# Mutating an antibody Fv against a bacterial tetratricopeptide repeat protein

The target is a bacterial tetratricopeptide repeat protein.

Target sequence (residues written without a prefix): MKEGDSAFEKDFFNSALKHYEYAEDLIPNPHTDWEIALHVYVALGDCYFNLENYESANYCYNRALLCPDGIGCGYVWLGLGESLYELNRLEEAKDALMRAYILEGEDIFEDEKYFDIIKEVI

Starting Fv (heavy chain H: and light chain L:, each numbered sequentially): VH: QVELVQSGAEVKKPGESLKISCKGSGYTFTSYAIGWVRQAPGKGLEWMGEIGPFINMTEYSPSFQGQVTISADKSISTAYLQWSSLKASDTAMYYCARGGYILYYFDYWGQGTLVTVSS VL: DIALTQPASVSGSPGQSITISCTGTSSDILDGIFASWYQQHPGKAPKLMIYEASKRPSGVSNRFSGSKSGNTASLTISGLQAEDEADYYCSSYSTSLRGIVFGGGTKLTVL

The predicted pose of the binder on its target:
């Protein structure tokens, strides 16, 4: 059952990926002018993150960051920081996580390990 | 020792096709994006586009959208830049460069491929 | 139009410090974390000198430092040496131009 649950979750995120990749293709150019593009890139990032493809997750969160409102979105900075952490890019991760904290405070951090690496600087 | 080795110089005529290559070694190729940068003779650097890590998600500068195709063959750690029909204005040095994990900077660069297009 | 403005040239004597400026025309171009600097010697590929406005990659001399204030990124080279003579490009991402943008380049001459 546990192995079946893991395979089911992977299939779920792979299916969600196809859905959001199709949604991305429907956004008129330039993609980053549209408010919905931010949500689509965050969703893609979340899918890759849950599939433990941290390189692709990081790339998608960078795309989200480049949307006009993306720099002001703490969740985007959180995703960047978490993916960088998992890639062992700890100095870069601290920078991104600190921006998430400045924008949204401590409550945005659901997994304490990501908040722990910025505690000393706060 | 990260290395990006590009294919050799090309001399072409207008209307001809071309595909140049960039082979990465010394790192996990699928972990990093590859960008392409043009430098016309005596001019500055221009970003053309990129191909993302693991996935073949491409992004093009609006100035180059529809003018070139960026692709990769992950099995041989190689990225490509391709024209279906060259113009004299395509005469330039073309660099591939490896993208960092945050904020679109290029930490390693290929040696460049000089493309000359003349009648 | 170029979205990042650099002086066309700067000069200095050996041992001096110089600063090269890079000014964006939009605040979305130079939010500190997007700025990078590249050195290019004649006939050579560019080399990353500064990323994230102020960080140095491994192997880059601490004579090179970067900073950002408002829409302006700066590259400072202290203790100028002859080998520092090169072209220098700043770079950032622009949401309005949908891509990475390079400044026009600055030629550094060491007299």
């Amino acid at each position: 059952m546990k192995e079946g649950d893991s395979a089911f979750e992977k299939d779920f995120f792979n299916s969600a990926l196809k859905h959001y990749e199709y949604a991305e293709d429907l956004i008129p150019n330039p993609h980053t002018d549209w408010e919905i593009a931010l949500h689509v890139y965050v969703a893609l990032g979340d899918c890759y993150f849950n599939l433990e493809n941290y390189e692709s997750a990081n790339y998608c969160y960078n795309r989200a960051l480049l949307c006009p409102d993306g720099i002001g979105c703490g969740y985007v900075w959180l995703g960047l920081g978490e993916s960088l952490y998992e890639l062992n890019r700890l100095e870069e991760a601290k920078d991104a996580l600190m921006r998430a904290y400045i924008l949204e405070g401590e409550d945005i951090f659901e997994d304490e390990k990501y908040f722990d690496i910025i505690k000393e600087v706060i | 020792q990260v290395e990006l080795v590009q294919s050799g110089a090309e001399v072409k005529k207008p209307g001809e096709s071309l595909k140049i290559s960039c082979k990465g070694s010394g790192y996990t190729f699928t972990s990093y994006a590859i960008g392409w940068v043009r430098q016309a003779p005596g001019k500055g650097l221009e970003w053309m586009g990129e191909i993302g890590p693991f996935i073949n998600m491409t992004e093009y500068s609006p100035s180059f959208q529809g003018q070139v195709t960026i692709s990769a063959d992950k099995s041989i750690s190689t990225a490509y830049l391709q024209w279906s029909s060259l113009k004299a204005s395509d005469t330039a040095m073309y660099y591939c460069a490896r993208g960092g994990y945050i904020l679109y900077y290029f930490d390693y660069w290929g040696q460049g491929t000089l493309v000359t297009v003349s009648s | 139009d170029i979205a990042l403005t650099q002086p066309a040239s700067v000069s200095g004597s050996p041992g001096q410090s110089i600063t090269i400026s890079c000014t964006g025309t939009s605040s979305d171009i130079l939010d500190g974390i997007f700025a990078s600097w590249y050195q290019q010697h004649p006939g050579k590929a560019p080399k990353l000198m500064i990323y994230e406005a102020s960080k140095r990659p491994s192997g880059v001399s601490n004579r090179f430092s970067g900073s950002k204030s408002g829409n302006t990124a700066s590259l400072t080279i202290s203790g100028l040496q002859a080998e520092d003579e090169a072209d220098y490009y700043c770079s950032s991402y622009s949401t309005s131009l949908r891509g990475i943008v390079f400044g026009g380049g600055t030629k550094l001459t060491v007299l």

All structures and binding changes described here are computational predictions rather than experimental observations.

## Trial 1: H:Y101N/L:E52D

In CDR-H3, H:Y101 rests against L84 and hydrogen-bonds to N62 through its backbone. In CDR-L2, L:E52 lies near the similarly charged D95. Both mutations shorten the side chain.

Predicted binding is far weaker, and the complex has no reliable modelled arrangement. Neither mutation can be singled out, and the starting design remains the template, the best design so far.

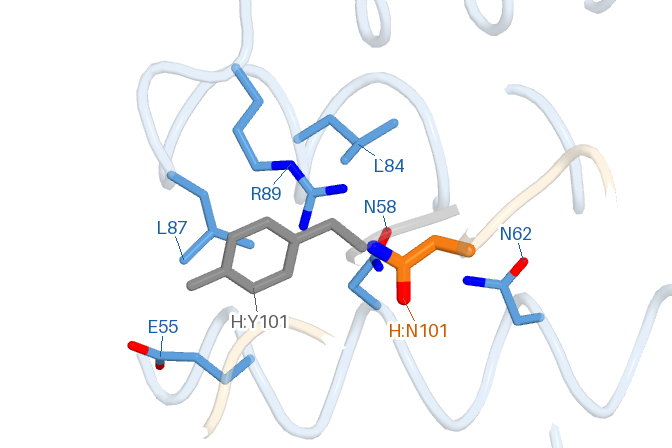
H:Y101N near N62, L84 and R89, with the old side chain in gray, the new one in orange and target residues in blue. Throughout, dashed lines are the polar contacts of just the one model drawn; the text counts only contacts that most of the models share.

## Trial 2: H:Y105P/L:D31E

H:Y105, in CDR-H3, makes no consistent contact with the target, while L:D31, in CDR-L1, touches I71.

The pair is expected to hurt badly, leaving the binding geometry uncertain. Proline restricts the backbone and may distort CDR-H3, although the longer glutamate could also fit poorly.

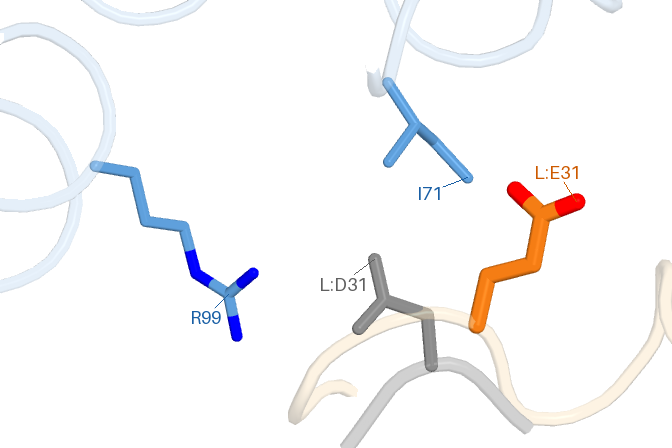
L:D31E beside I71 and R99, with the variant overlaid on the template's pose.

## Trial 3: H:Y101P/L:Y93L

Two tyrosines are replaced: H:Y101, next to N62 and L84, and L:Y93, which leans on L66 from CDR-L3.

The predicted effect is negative. The proline makes backbone hydrogen bonds to N58 and N62 and touches R89 and E92 instead of L84. The leucine still reaches L66, but L:F34 no longer does. Reduced hydrophobic packing may outweigh the new contacts.

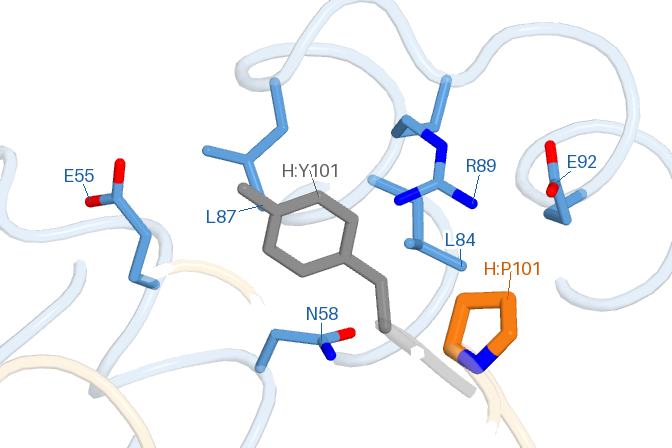
H:Y101P among N58, L84, R89 and E92.

## Trial 4: H:Y101N

This time the asparagine comes alone, replacing the ring that lies against L84.

The variant is expected to be a much weaker binder, and it cannot be placed reliably on the target. This mutation is therefore enough to produce a loss like that in trial 1. A small polar amide is probably a poor substitute for a broad ring beside leucine.

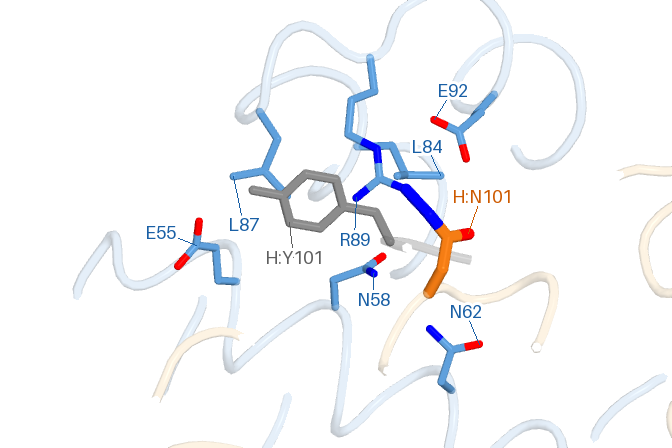
H:Y101N with N62, L84, R89 and E92.

## Trial 5: L:F34Y

L:F34, in CDR-L1, contacts L66 and I71. Tyrosine adds a hydroxyl to its ring.

Predicted binding is stronger, and L:F34Y joins the template. The new ring keeps I71 but leaves L66. The hydroxyl has no evident hydrogen-bond partner on the target, so the contacts do not explain the gain.

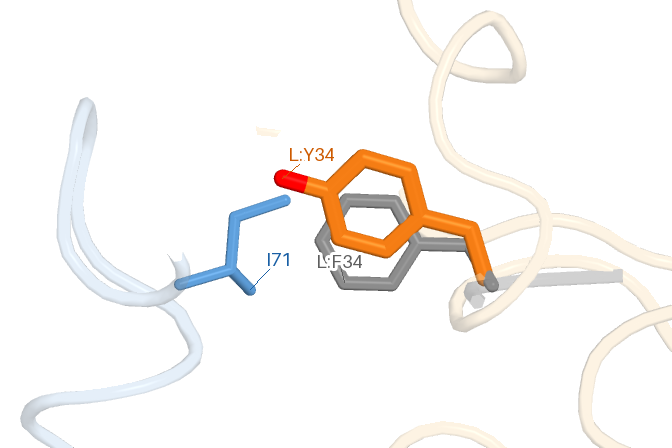
L:F34Y beside I71, with the previous binder overlaid on the new pose.

## Trial 6: H:Y101L

In the updated template, H:Y101 lies against L80, L84, E92 and D95, with a hydrogen bond to D95 as well as its backbone bond to N62.

Leucine is predicted to destabilize the complex greatly. It touches L84 and R89, but the binder shifts, the backbone bond moves to N58, and H:S31 and H:Y32 lose R89. Hydrophobicity alone seems insufficient without tyrosine's reach and polar tip.

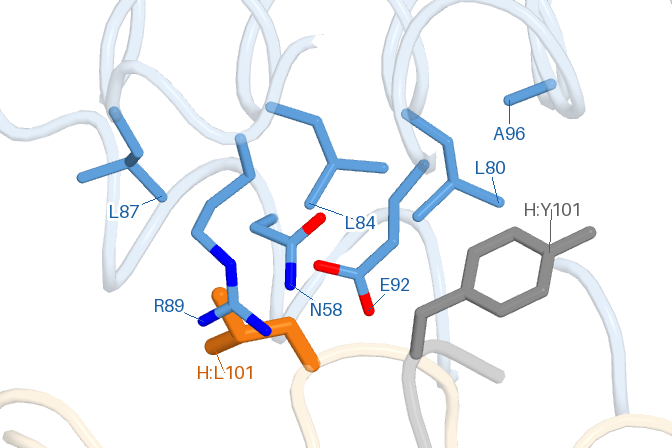
H:Y101L among N58, L80, L84, R89 and E92.

## Trial 7: H:Y32W/H:Y104F

H:Y32, in CDR-H1, touches and hydrogen-bonds to R89. H:Y104, in CDR-H3, contacts L66 and I71 and hydrogen-bonds to the L65 backbone.

The predicted effect is strongly negative, with no trustworthy structure to inspect. Both hydroxyls disappear, and tryptophan may crowd R89, but the two contributions cannot be separated.

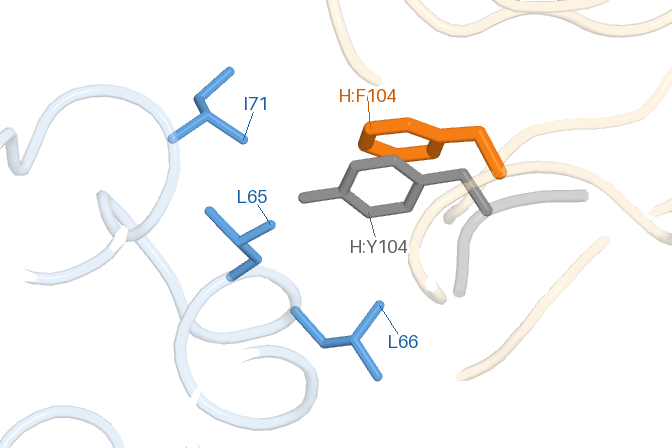
H:Y104F near L65, L66 and I71, with the variant overlaid on the template's pose.

## Trial 8: H:Y104T

A small, branched threonine replaces the H:Y104 ring that reaches L65, L66 and I71.

This mutation is expected to help and is carried forward. Threonine only grazes L66, so added contact does not account for the gain; perhaps the loop settles more easily with less bulk. The bond to L65 appears dispensable, making its loss alone an unlikely explanation for trial 7.

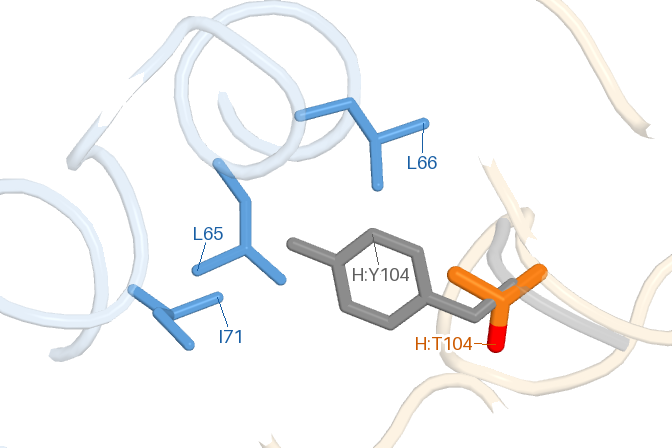
H:Y104T next to L65, L66 and I71.

## Trial 9: H:E59D

H:E59, in CDR-H2, forms a salt bridge with R63 but also sits near the negatively charged E24. Aspartate carries the same charge on a shorter side chain.

Predicted binding is about the same, so the template stays. The salt bridge and packing with R63 both survive, suggesting that exact length matters little here.

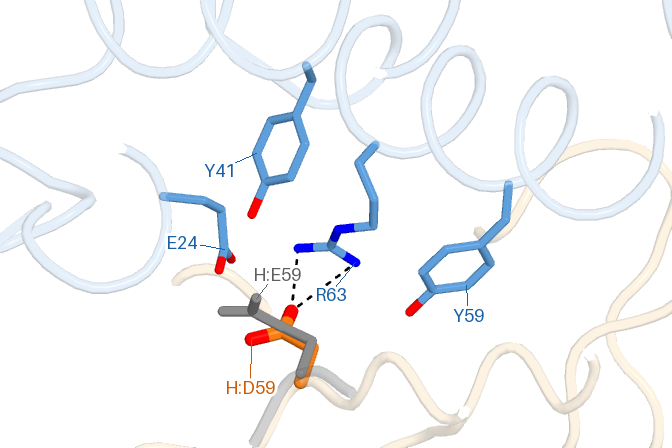
H:E59D with E24, Y41, Y59 and R63.

## Trial 10: L:I33M

L:I33, in CDR-L1, rests against W77 and R99. Methionine is also hydrophobic, but longer and more flexible.

The predicted effect is neutral, and isoleucine is retained. Methionine keeps both neighbors and adds I71, while H:Y32 gains a hydrogen bond to R89. The cost of ordering a flexible side chain may offset these additions.

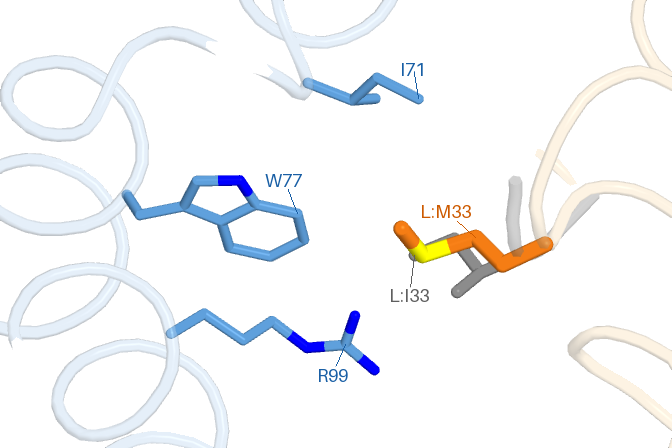
L:I33M beside I71, W77 and R99.

## Trial 11: H:Y101L/L:Y93F

H:Y101 spans L80, L84 and E92 and hydrogen-bonds to D95. L:Y93 touches L66 and, in this template, hydrogen-bonds to R63.

Together the mutations are expected to hurt severely. Leucine retains L84 and the backbone bond to N62, and phenylalanine retains L66, but both side-chain hydrogen bonds vanish. Given trial 6, H:Y101L is probably the main cause.

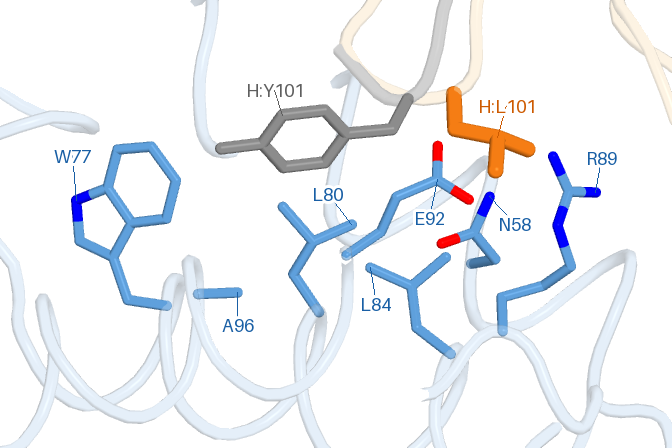
H:Y101L with W77, L80, L84, R89 and E92.

## Trial 12: H:E59W

A large, uncharged tryptophan replaces the glutamate that pairs with R63 close to E24.

The variant is expected to bind about as well as the template and is not kept. Tryptophan lies against R63, and H:I55 gains contact with Y59. Packing and reduced repulsion from E24 may balance the lost salt bridge.

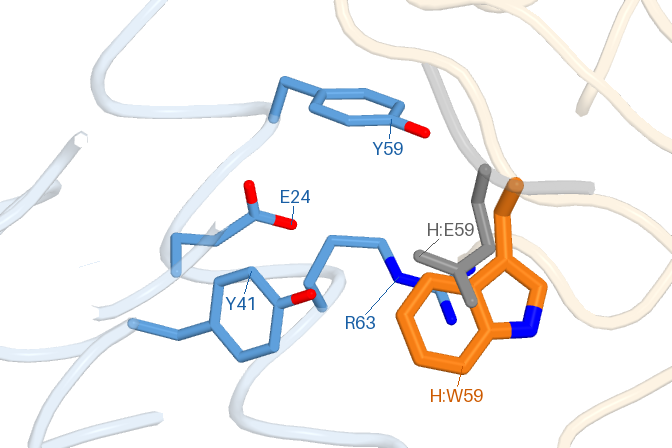
H:E59W near E24, Y59 and R63.

## Trial 13: H:G52A

H:G52, in CDR-H2, just brushes the target's Y59. Alanine adds a methyl group.

Predicted binding is essentially unchanged, and glycine stays. The alanine and H:I55 now meet Y59, but H:A33 loses Y59 and H:I55 loses Y48. Packing seems to be redistributed with no net benefit.

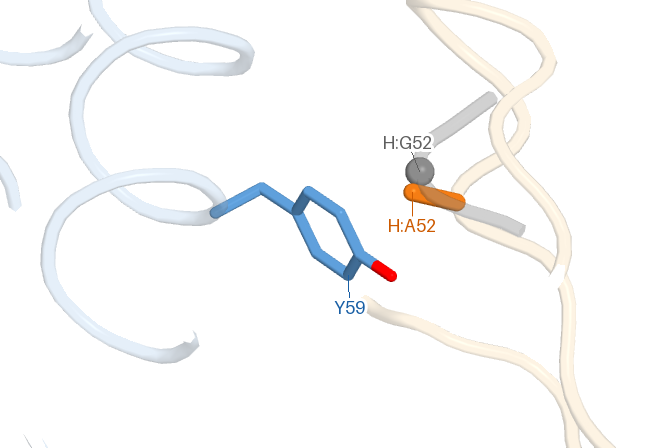
H:G52A beside Y59.

## Trial 14: H:Y32A/H:A33I

In CDR-H1, H:Y32 contacts R89 and H:A33 contacts Y59. The first side chain shrinks while the second grows.

This pair is predicted to destabilize the complex. Alanine has no lasting target contact. Isoleucine still touches Y59, but H:E50 loses its hydrogen bond to that tyrosine and H:I55 loses Y48. Missing support at R89 and crowding around Y59 could both contribute.

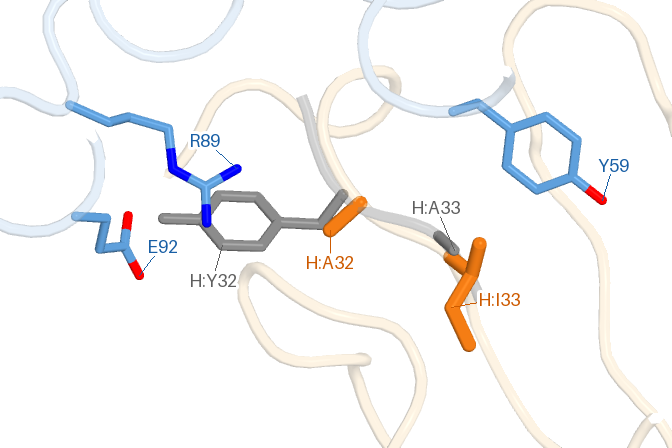
H:Y32A/H:A33I with Y59, R89 and E92.

## Trial 15: H:E59Q/L:R98L

H:E59 pairs with R63 but lies near E24. L:R98, in CDR-L3, touches P30 and hydrogen-bonds to Y41, with its positive charge close to R63. Each mutation removes a charge.

The predicted effect is positive, and both enter the template. Glutamine touches and hydrogen-bonds to R63, leucine rests on the target's H31, and H:I55 gains Y59. Relief of like-charge repulsion may outweigh the loss of R63's salt bridges to H:E59 and H:E50. Neither mutation is tested alone, so the credit belongs to the pair.

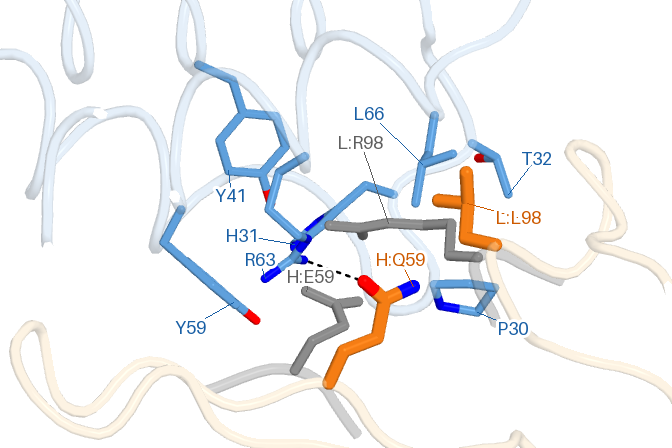
H:E59Q/L:R98L among the target's P30, H31, Y41 and R63.

## Trial 16: H:A33H

H:A33 presents a methyl group to Y59. Histidine puts a polar ring in its place.

Predicted binding is much weaker. Histidine still touches Y59, but H:I55 loses S56 and Y59, and H:Q59 no longer lies against R63. As trial 14 also suggests, extra bulk here probably pushes neighboring contacts apart.

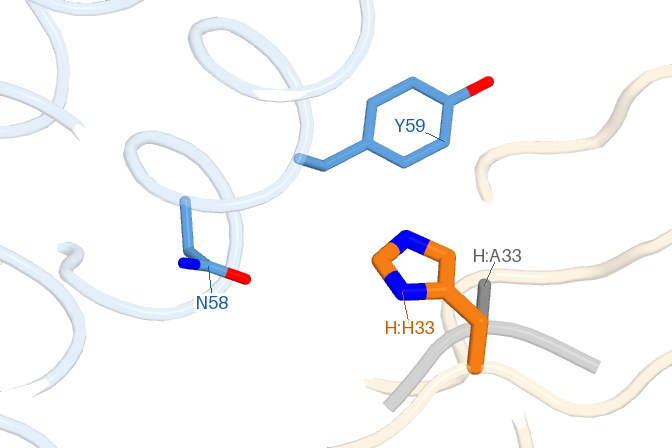
H:A33H next to N58 and Y59.

## Trial 17: H:Y101H/H:L103F

Both CDR-H3 residues hydrogen-bond to N62 through their backbones. H:Y101 also reaches L80, L84, E92 and D95, while H:L103 sits against Y59, N62 and L66.

The result is expected to be a far weaker binder. Both backbone bonds persist, and phenylalanine adds R63 to leucine's contacts, but histidine loses L80, L84 and D95. That loss is the likelier cause, although the phenylalanine may contribute.

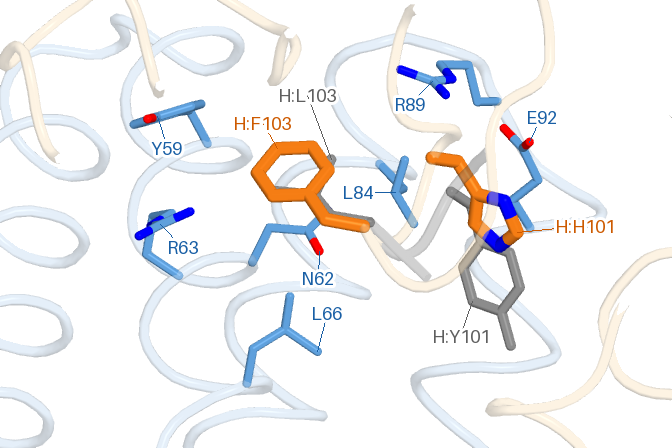
H:Y101H/H:L103F with Y59, N62, R63, L66, L84 and E92.

## What this target wants from a binder

The best design is the template from trial 15, carrying H:E59Q/H:Y104T/L:F34Y/L:R98L. Its predicted binding is far stronger than that of the starting Fv, and its interface is modelled with confidence.

Final sequence: VH: QVELVQSGAEVKKPGESLKISCKGSGYTFTSYAIGWVRQAPGKGLEWMGEIGPFINMTQYSPSFQGQVTISADKSISTAYLQWSSLKASDTAMYYCARGGYILTYFDYWGQGTLVTVSS VL: DIALTQPASVSGSPGQSITISCTGTSSDILDGIYASWYQQHPGKAPKLMIYEASKRPSGVSNRFSGSKSGNTASLTISGLQAEDEADYYCSSYSTSLLGIVFGGGTKLTVL

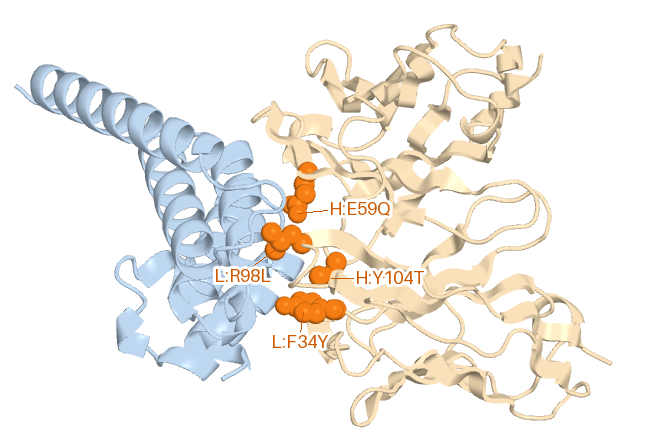
The final complex, with the target in pale blue, the binder in pale orange and side chains that differ from the start as orange spheres.

Above all, the predictions favor tyrosine at H:101, where its ring meets L80 and L84 and its hydroxyl can reach D95. The rest of CDR-H3 supplies hydrophobic contact, with H:I102 on L65 and W77 and H:L103 on Y59 and L66, plus backbone bonding to N62. At H:104, compact threonine is preferred to tyrosine.

Around the target's Y59, they favor a small alanine at H:33, which appears to leave room for the H:E50 hydrogen bond and H:I55 packing. Near R63, the preferred combination is uncharged: polar glutamine at H:59 with hydrophobic leucine at L:98. Beside I71, tyrosine is favored over phenylalanine at L:34, while L:33 accepts isoleucine or methionine.

The predictions argue most clearly against replacing H:Y101 or enlarging H:A33. Proline in CDR-H3 and substitutions at H:Y32 or L:Y93 also look risky, though they appear only in paired mutations. Extra contacts alone, as with L:I33M, do not ensure stronger predicted binding.